The target was the ribonuclease VapC from Sphingomonadales.

Target sequence: MADALLDTSVLIAFALGEAHNVDENTLLSGAAVSTVSLAELRSVLLQKNVDAEDIDATIQDFNLEVLPFGAAESQVAGNLIPVARPLGIGLGDCACIATGIVTGLPVWTADRDWVKLDVPTQIHLIR

Starting minibinder sequence: SHPELAGITSPAARKEVHIALGMMRRLAIQWRIWRRQGELTPEAKADKQRQFREQEAVLAANDVEMSPETRAWKRLVLG

A model of the two together, with the target as the first chain:
Amino acid sequence: MADALLDTSVLIAFALGEAHNVDENTLLSGAAVSTVSLAELRSVLLQKNVDAEDIDATIQDFNLEVLPFGAAESQVAGNLIPVARPLGIGLGDCACIATGIVTGLPVWTADRDWVKLDVPTQIHLIR
Amino acid sequence: SHPELAGITSPAARKEVHIALGMMRRLAIQWRIWRRQGELTPEAKADKQRQFREQEAVLAANDVEMSPETRAWKRLVLG
């Protein structure tokens, strides 16, 4: 069972070598990711001109538990939008947070605005 | 994929080695990107190389021989 849910910004930071204050290998060892966050990660890496083959290999190497974004998650994500949007937290971010709420997993992000949300799961920052 | 994993029977060792190999790949990708966009600073270069050598130690501790691909990453990052 995973111990943590990693948002897109965390995986980008690890893939592209952005600064952070965590041990990557320790955090990845017990981590999960939402299918929505994976789609966002691919999009960002493609925009950075990373070859599709390297993107696939990088995602496989993260060795994450992949959690589907289903009906329960969609209801929770939609309910978050009115309080999230004024903070600049979009639907994809809400999908990740909602997955954490539904599964009971603490969520890790690089986006400081997420800690302003009052949600029934813990939100941790990598930097 | 990582052919180095085929000979590891312990699930814990296999996971540890896979994570290390994944970091070695990411470091090589990051190195290529930075070289195309500009020069690495001496500090950033040393930090990437230090991280790579740490993963080499994990492989060594598990008696893992590098594949040709992993050796190519080593040549790129460590020279």

All structures, and every gain, loss or neutral effect reported here, were computational estimates rather than measurements.

## Trial 1: Q30W and W34T

Binder Q30 hydrogen-bonded to the backbone of target F14 and A15 and lay against A15, L16 and G17, while binder W34 grazed the last two. The Q30W/W34T mutant looked like a step backward in predicted binding and was dropped. W30 touched only target L16 and T34 made no lasting contact, although binder R26 picked up target F14 and A15. Losing the glutamine's hydrogen bonds may have mattered, but neither mutation was isolated.

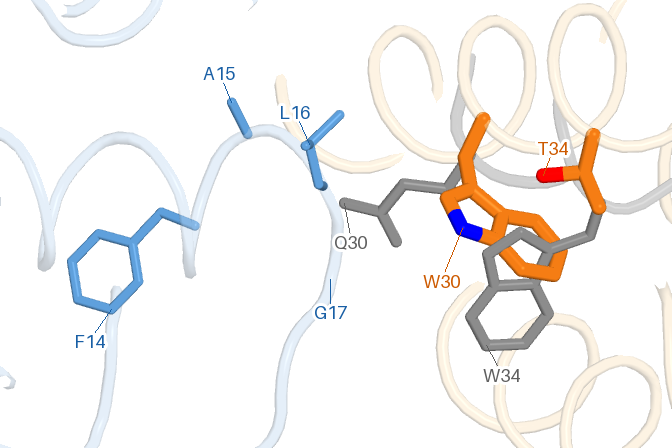
Q30W and W34T beside target F14, A15, L16 and G17, with old side chains gray, new ones orange and target residues blue. Only one of the repeated predictions is pictured each time, with dashes for its possible hydrogen bonds; the text goes by what most predictions agree on, which may be fewer bonds.

## Trial 2: R25V

Binder R25 rested on target A57 and formed a salt bridge with D61. It was changed to valine, and the predicted outcome was a decline in binding. V25 lost hold of the target, and target D61 exchanged its contacts with binder H2 for a bridge to R26. That new pairing apparently could not replace the original, and R25 stayed.

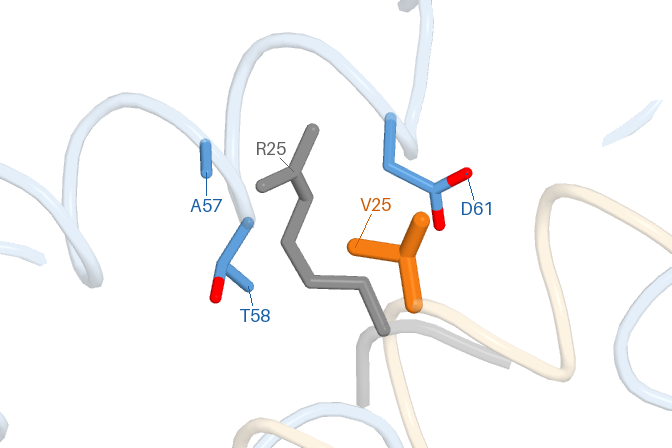
R25V beside target A57, T58 and D61.

## Trial 3: I29V

Binder I29, in the first helix, leaned on target D54. The I29V variant was predicted to bind about as before and was not kept. Valine still reached D54, suggesting that isoleucine's extra carbon added little.

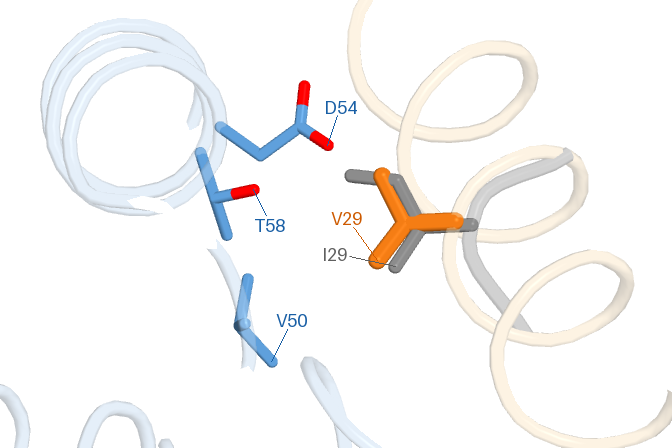
I29V beside target V50, D54 and T58.

## Trial 4: R25V and R26A

Binder R25 paired with target D61, while R26 bridged to target E24 and lay against T58 and F62. Compared with the parent sequence, the computed outcome for R25V/R26A was a loss. The binder took a different pose, with V25 against target V50 and A26 just reaching D54. Removing both arginines probably released anchors that set its orientation, and both were retained.

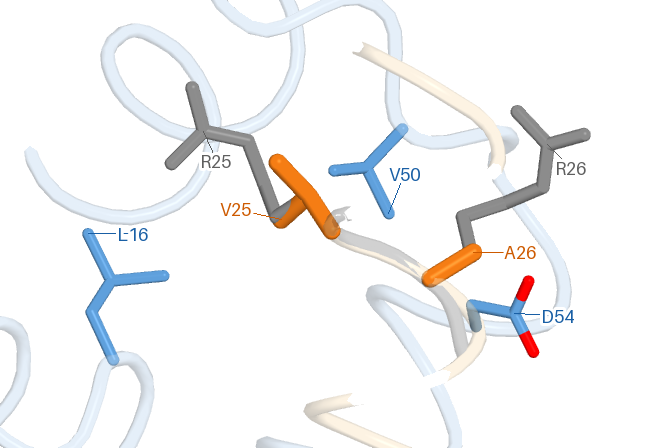
R25V and R26A near target L16, V50 and D54, with the old binder laid onto the new pose.

## Trial 5: H2N and K48E

Binder H2, in a loop, hydrogen-bonded to target D61, and the binder's own K48, in its second helix, brushed target G17. Once H2N and K48E were introduced, the modelled interaction weakened sharply, so neither was kept. N2 hardly reached D61, and E48 had no stable partner. The lost hydrogen bond or the added negative charge facing a rather acidic site could have been responsible.

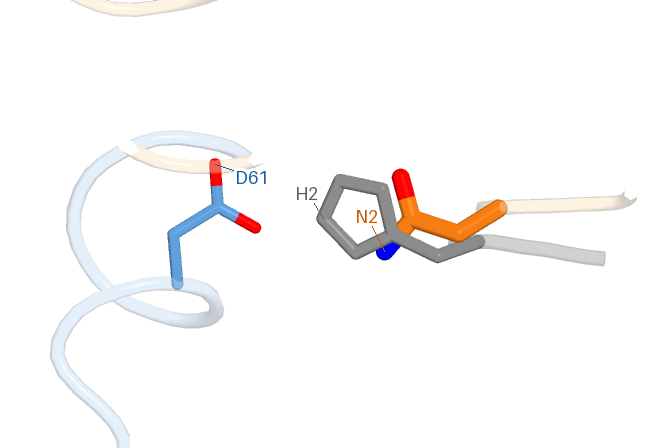
H2N beside target D61.

## Trial 6: M23K

Binder M23 sat against E24, on a target helix. M23K raised the predicted affinity and entered the parent sequence. Lysine preserved the contact and added a salt bridge to E24. It likely suited the position because it offered a flexible chain like methionine's, tipped with a complementary charge.

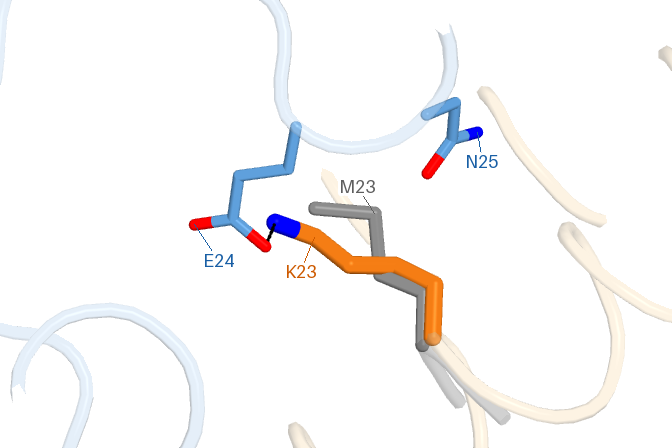
M23K beside target E24 and N25.

## Trial 7: R25M and R26K

Binder R25 contacted target A57 and D61, and R26 contacted target E24, T58 and F62. The R25M/R26K mutant looked like a large step backward in the prediction and was discarded. M25 kept both neighbors without the salt bridge, whereas K26 kept its bridge to E24 but left T58 and F62. Each substitute seemed to do only part of an arginine's job.

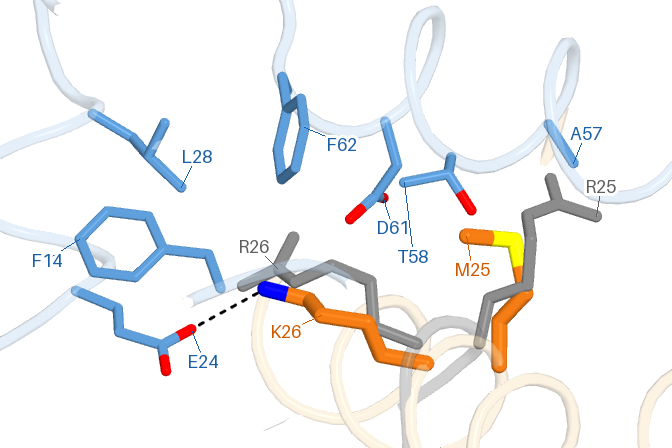
R25M and R26K near target E24, A57, T58, D61 and F62.

## Trial 8: Q37E

Binder Q37 only skimmed target K48. It was changed to glutamate, and predicted binding showed no real change, so the parent sequence stood. E37 formed a salt bridge with that lysine, while elsewhere some contacts appeared and others, including binder Q55's hydrogen bond to target N25, vanished. The gains and losses may have cancelled.

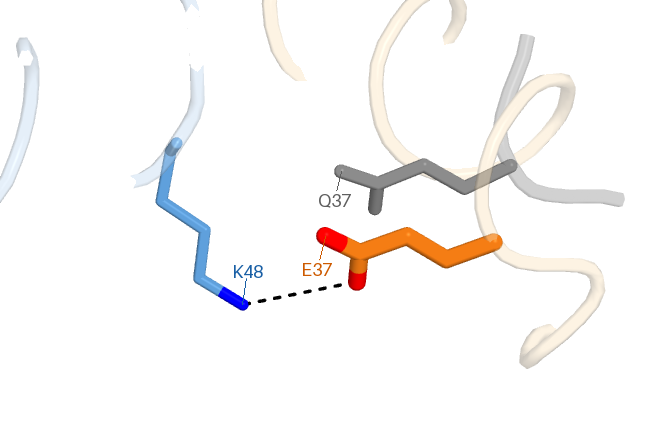
Q37E beside target K48.

## Trial 9: R25M

R25M alone replaced the binder arginine that lay along target A57 and bridged to D61. This variant was predicted to bind far more loosely and was rejected. Methionine still touched both residues, and binder R26 took up a bridge to D61, but several contacts with target S29 disappeared. Filling the space seemed insufficient without the charge, and this mutation could by itself have accounted for trial 7.

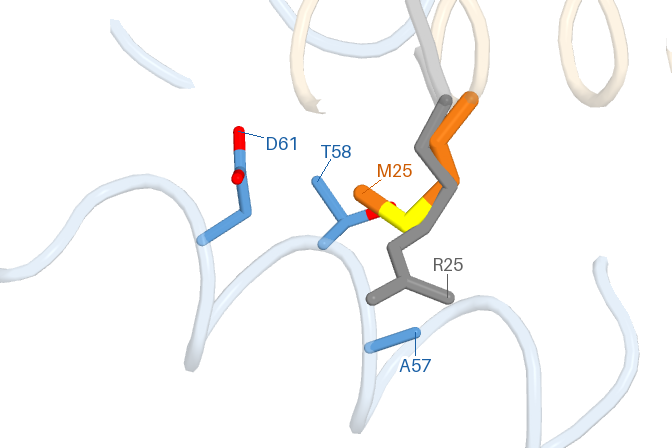
R25M beside target A57, T58 and D61.

## Trial 10: R36S

Binder R36 made glancing contact with target K48 and N49. Against the parent sequence, the computed outcome for R36S was a wash, and it was not carried forward. Serine made no consistent contact, suggesting that the arginine had contributed little in this background.

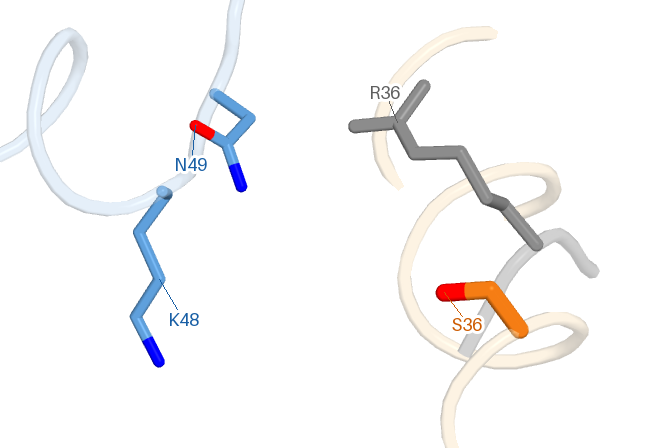
R36S beside target K48 and N49.

## Trial 11: R25Y

R25Y put an aromatic ring where the binder's arginine met target A57 and D61. Once it was introduced, the predicted interaction weakened greatly, and the parent sequence was retained. Y25 stayed against A57 and hydrogen-bonded to target D54, but left D61. As with valine and methionine, the missing salt bridge was the likeliest cause.

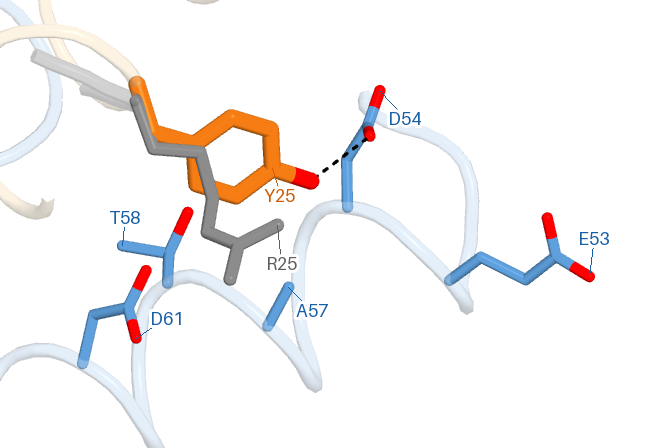
R25Y near target D54, A57 and D61.

## Trial 12: I33V

Binder I33 lightly touched target L16 and V50. I33V raised the computed affinity and joined the parent sequence. V33 settled against target K48, binder I29 reached target V50, and binder R36 hydrogen-bonded to the K48 backbone, although some contacts with target S29 were lost. The smaller side chain may have let this end of the helix sit closer.

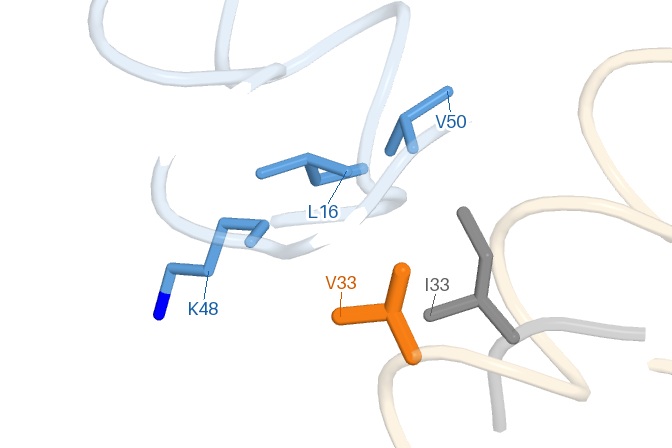
I33V beside target L16, K48 and V50.

## Trial 13: I19F and Q37E

Binder I19 touched target N25, and Q37 now had no regular partner. The I19F/Q37E mutant looked like an improvement in predicted binding, and both mutations were carried forward. F19 spread across target N25, L28 and S29, E37 bridged to target K48, and binder H18 shifted its hydrogen bond to the backbone of target D61. Q37E had been neutral earlier, hinting that the ring's broader coverage helped, but neither mutation was tested alone on this parent.

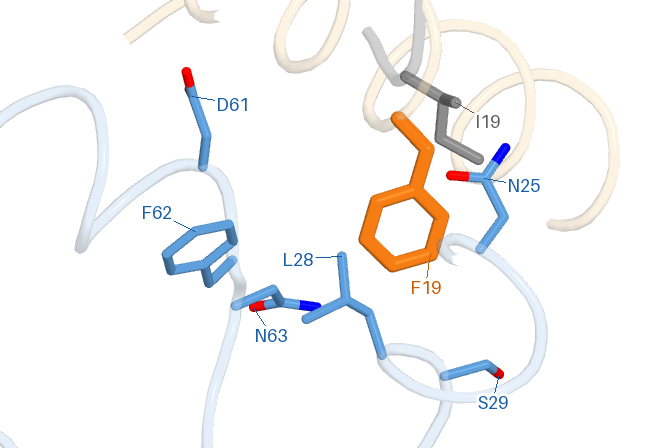
I19F near target N25, L28 and S29.

## Trial 14: Q30R

Binder Q30 still hydrogen-bonded to the backbone of target F14 and A15. It was changed to arginine, and the outcome was a steep decline in predicted binding, so Q30 stayed. R30 merely grazed target L16, binder W34 lost its contacts with target L16 and G17, and binder E37 lost its salt bridge. Like tryptophan, arginine was probably too large for a spot that suited a compact amide.

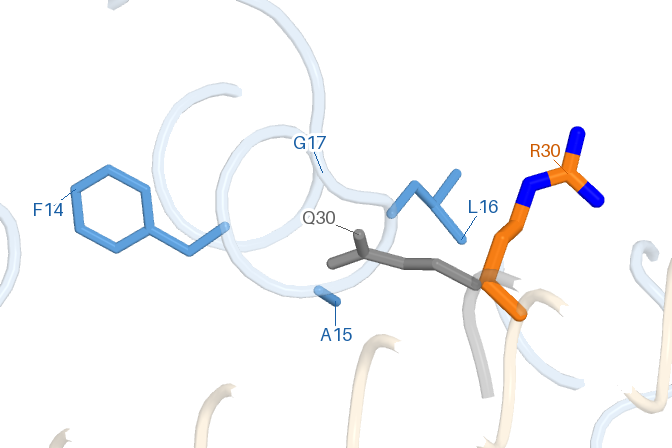
Q30R beside target F14, A15, L16 and G17.

## Trial 15: K23E and V33L

Binder K23 paired with target E24, and V33 rested on target K48. The K23E/V33L variant was expected to bind much more loosely and was dropped. The pose changed, leaving E23 just within reach of target N25 and L33 against target A15, L16 and V50. Repulsion from E24, extra bulk at position 33, or both could have displaced the helix.

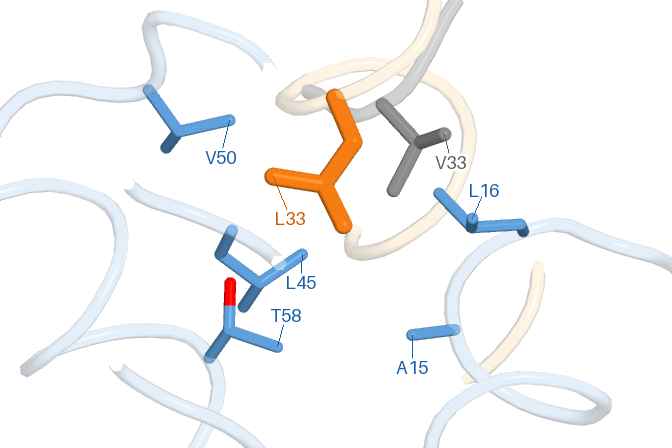
V33L near target A15, L16 and V50, with the old binder laid onto the new pose.

## Trial 16: F19Y

Binder F19 covered target N25, L28 and S29. Relative to the parent sequence, the predicted outcome for F19Y was a wash, and F19 remained. Y19 kept those contacts, reached target N63 and made a backbone hydrogen bond with N25, while binder K15 eased off S29. The shared aromatic ring seemed to matter more than the hydroxyl.

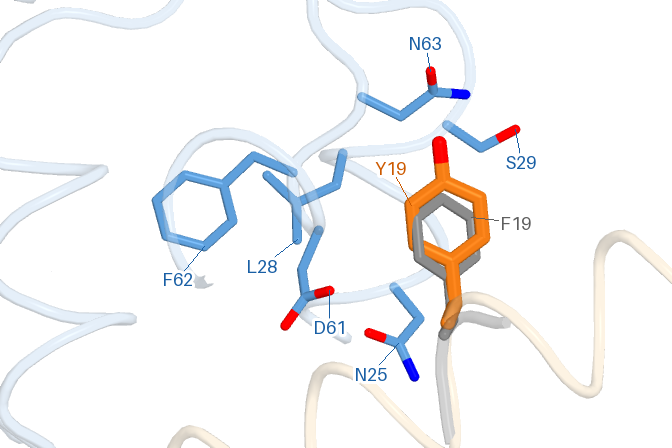
F19Y near target N25, L28, S29 and N63.

## Trial 17: F19L and R36M

Binder F19 lay across target N25, L28 and S29, and R36 hydrogen-bonded to the target K48 backbone. Once F19L and R36M were introduced, the modelled interaction weakened severely, and neither was kept. L19 no longer reached L28, M36 found no lasting partner, and binder H18 let go of target D61. Either mutation could have contributed, since the neutral R36S result predated the arginine's hydrogen bond.

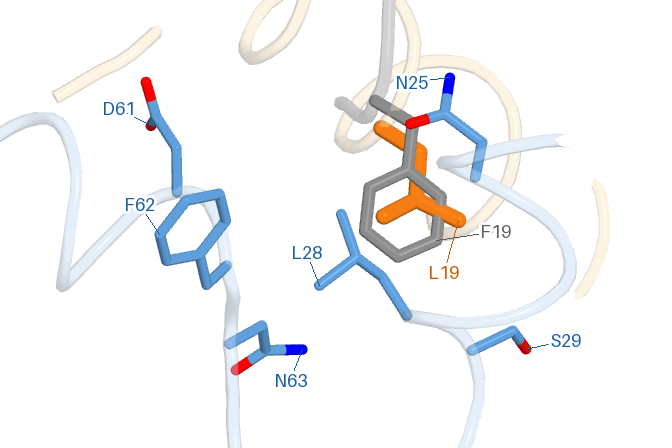
F19L near target N25, L28, S29 and D61.

## Trial 18: K15Q and E37Q

Binder K15 hydrogen-bonded to target S29, and E37 bridged to target K48. K15Q with E37Q kept predicted affinity about the same, and the parent sequence stood. Q15 preserved the hydrogen bond, while Q37 only brushed K48. Neither charge appeared essential, though offsetting effects could not be excluded.

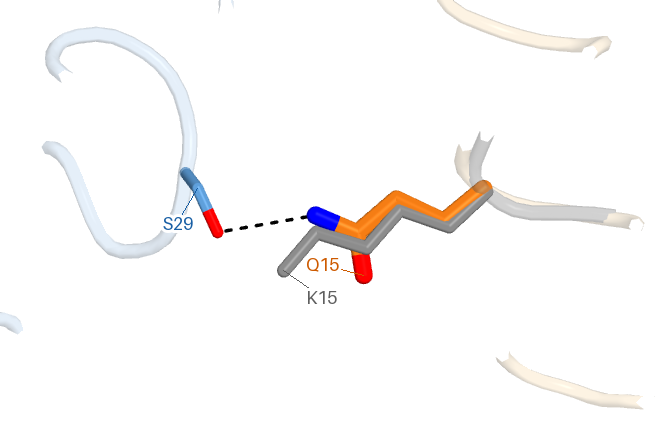
K15Q beside target S29.

## Trial 19: R26P and R36M

Binder R26 engaged target E24, T58, F62 and the F14 backbone, while R36 held the target K48 backbone. The R26P/R36M mutant looked like a major step backward in predicted binding and was rejected. P26 scarcely met target F14 and A15, M36 was disengaged, and binder E69 came near the like-charged target D54. Proline probably strained the helix as well as removing contacts, but its effect was not isolated.

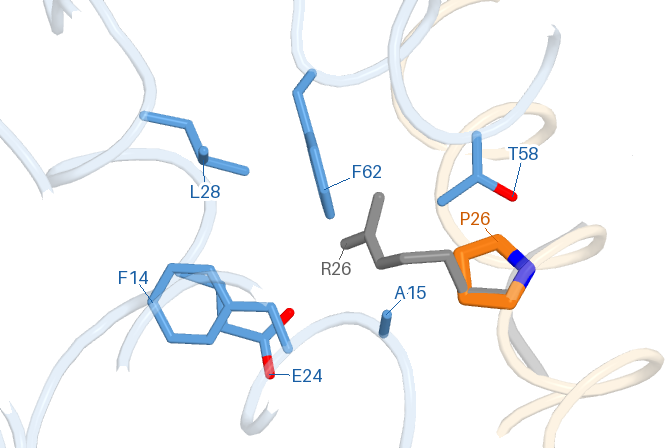
R26P near target F14, A15, E24, T58 and F62.

## The best design

The best variant came from trial 13, carried I19F, M23K, I33V and Q37E, and was predicted to bind far better than the start, with a confidently modelled interface.

Final sequence: SHPELAGITSPAARKEVHFALGKMRRLAIQWRVWRREGELTPEAKADKQRQFREQEAVLAANDVEMSPETRAWKRLVLG

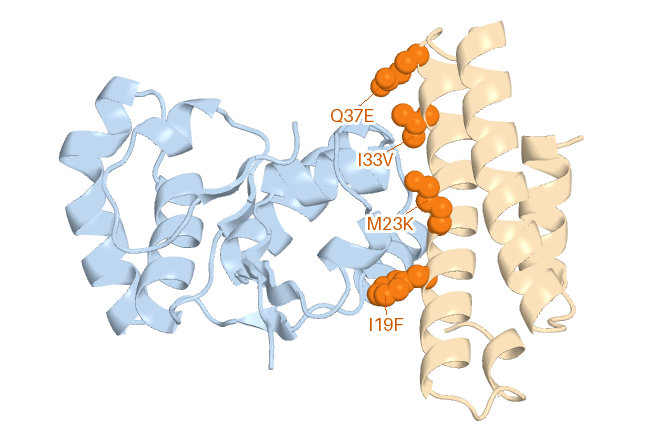
The final complex, with the target pale blue, the binder pale orange and side chains that differ from the start as orange spheres.

## What this target wants

The predictions favored a binder whose first helix offered positive charges to the target's acidic residues: R25 to D61, and K23 and R26 to E24. Arginine at 25 had the clearest support, whereas R26 was only changed alongside other positions. They also favored glutamine at 30 for the target F14 and A15 backbone, a small valine at 33 near target K48, and probably an aromatic ring at 19 over target L28. Binder positions 15, 29 and 37 tolerated the modest substitutions tried.

The predicted liabilities were an uncharged residue at 25 and a bulky one at 30. Paired mutations also cautioned against glutamate at 23 with leucine at 33, replacing H2 while reversing the charge of binder K48, and giving up R36 together with leucine at 19 or proline at 26.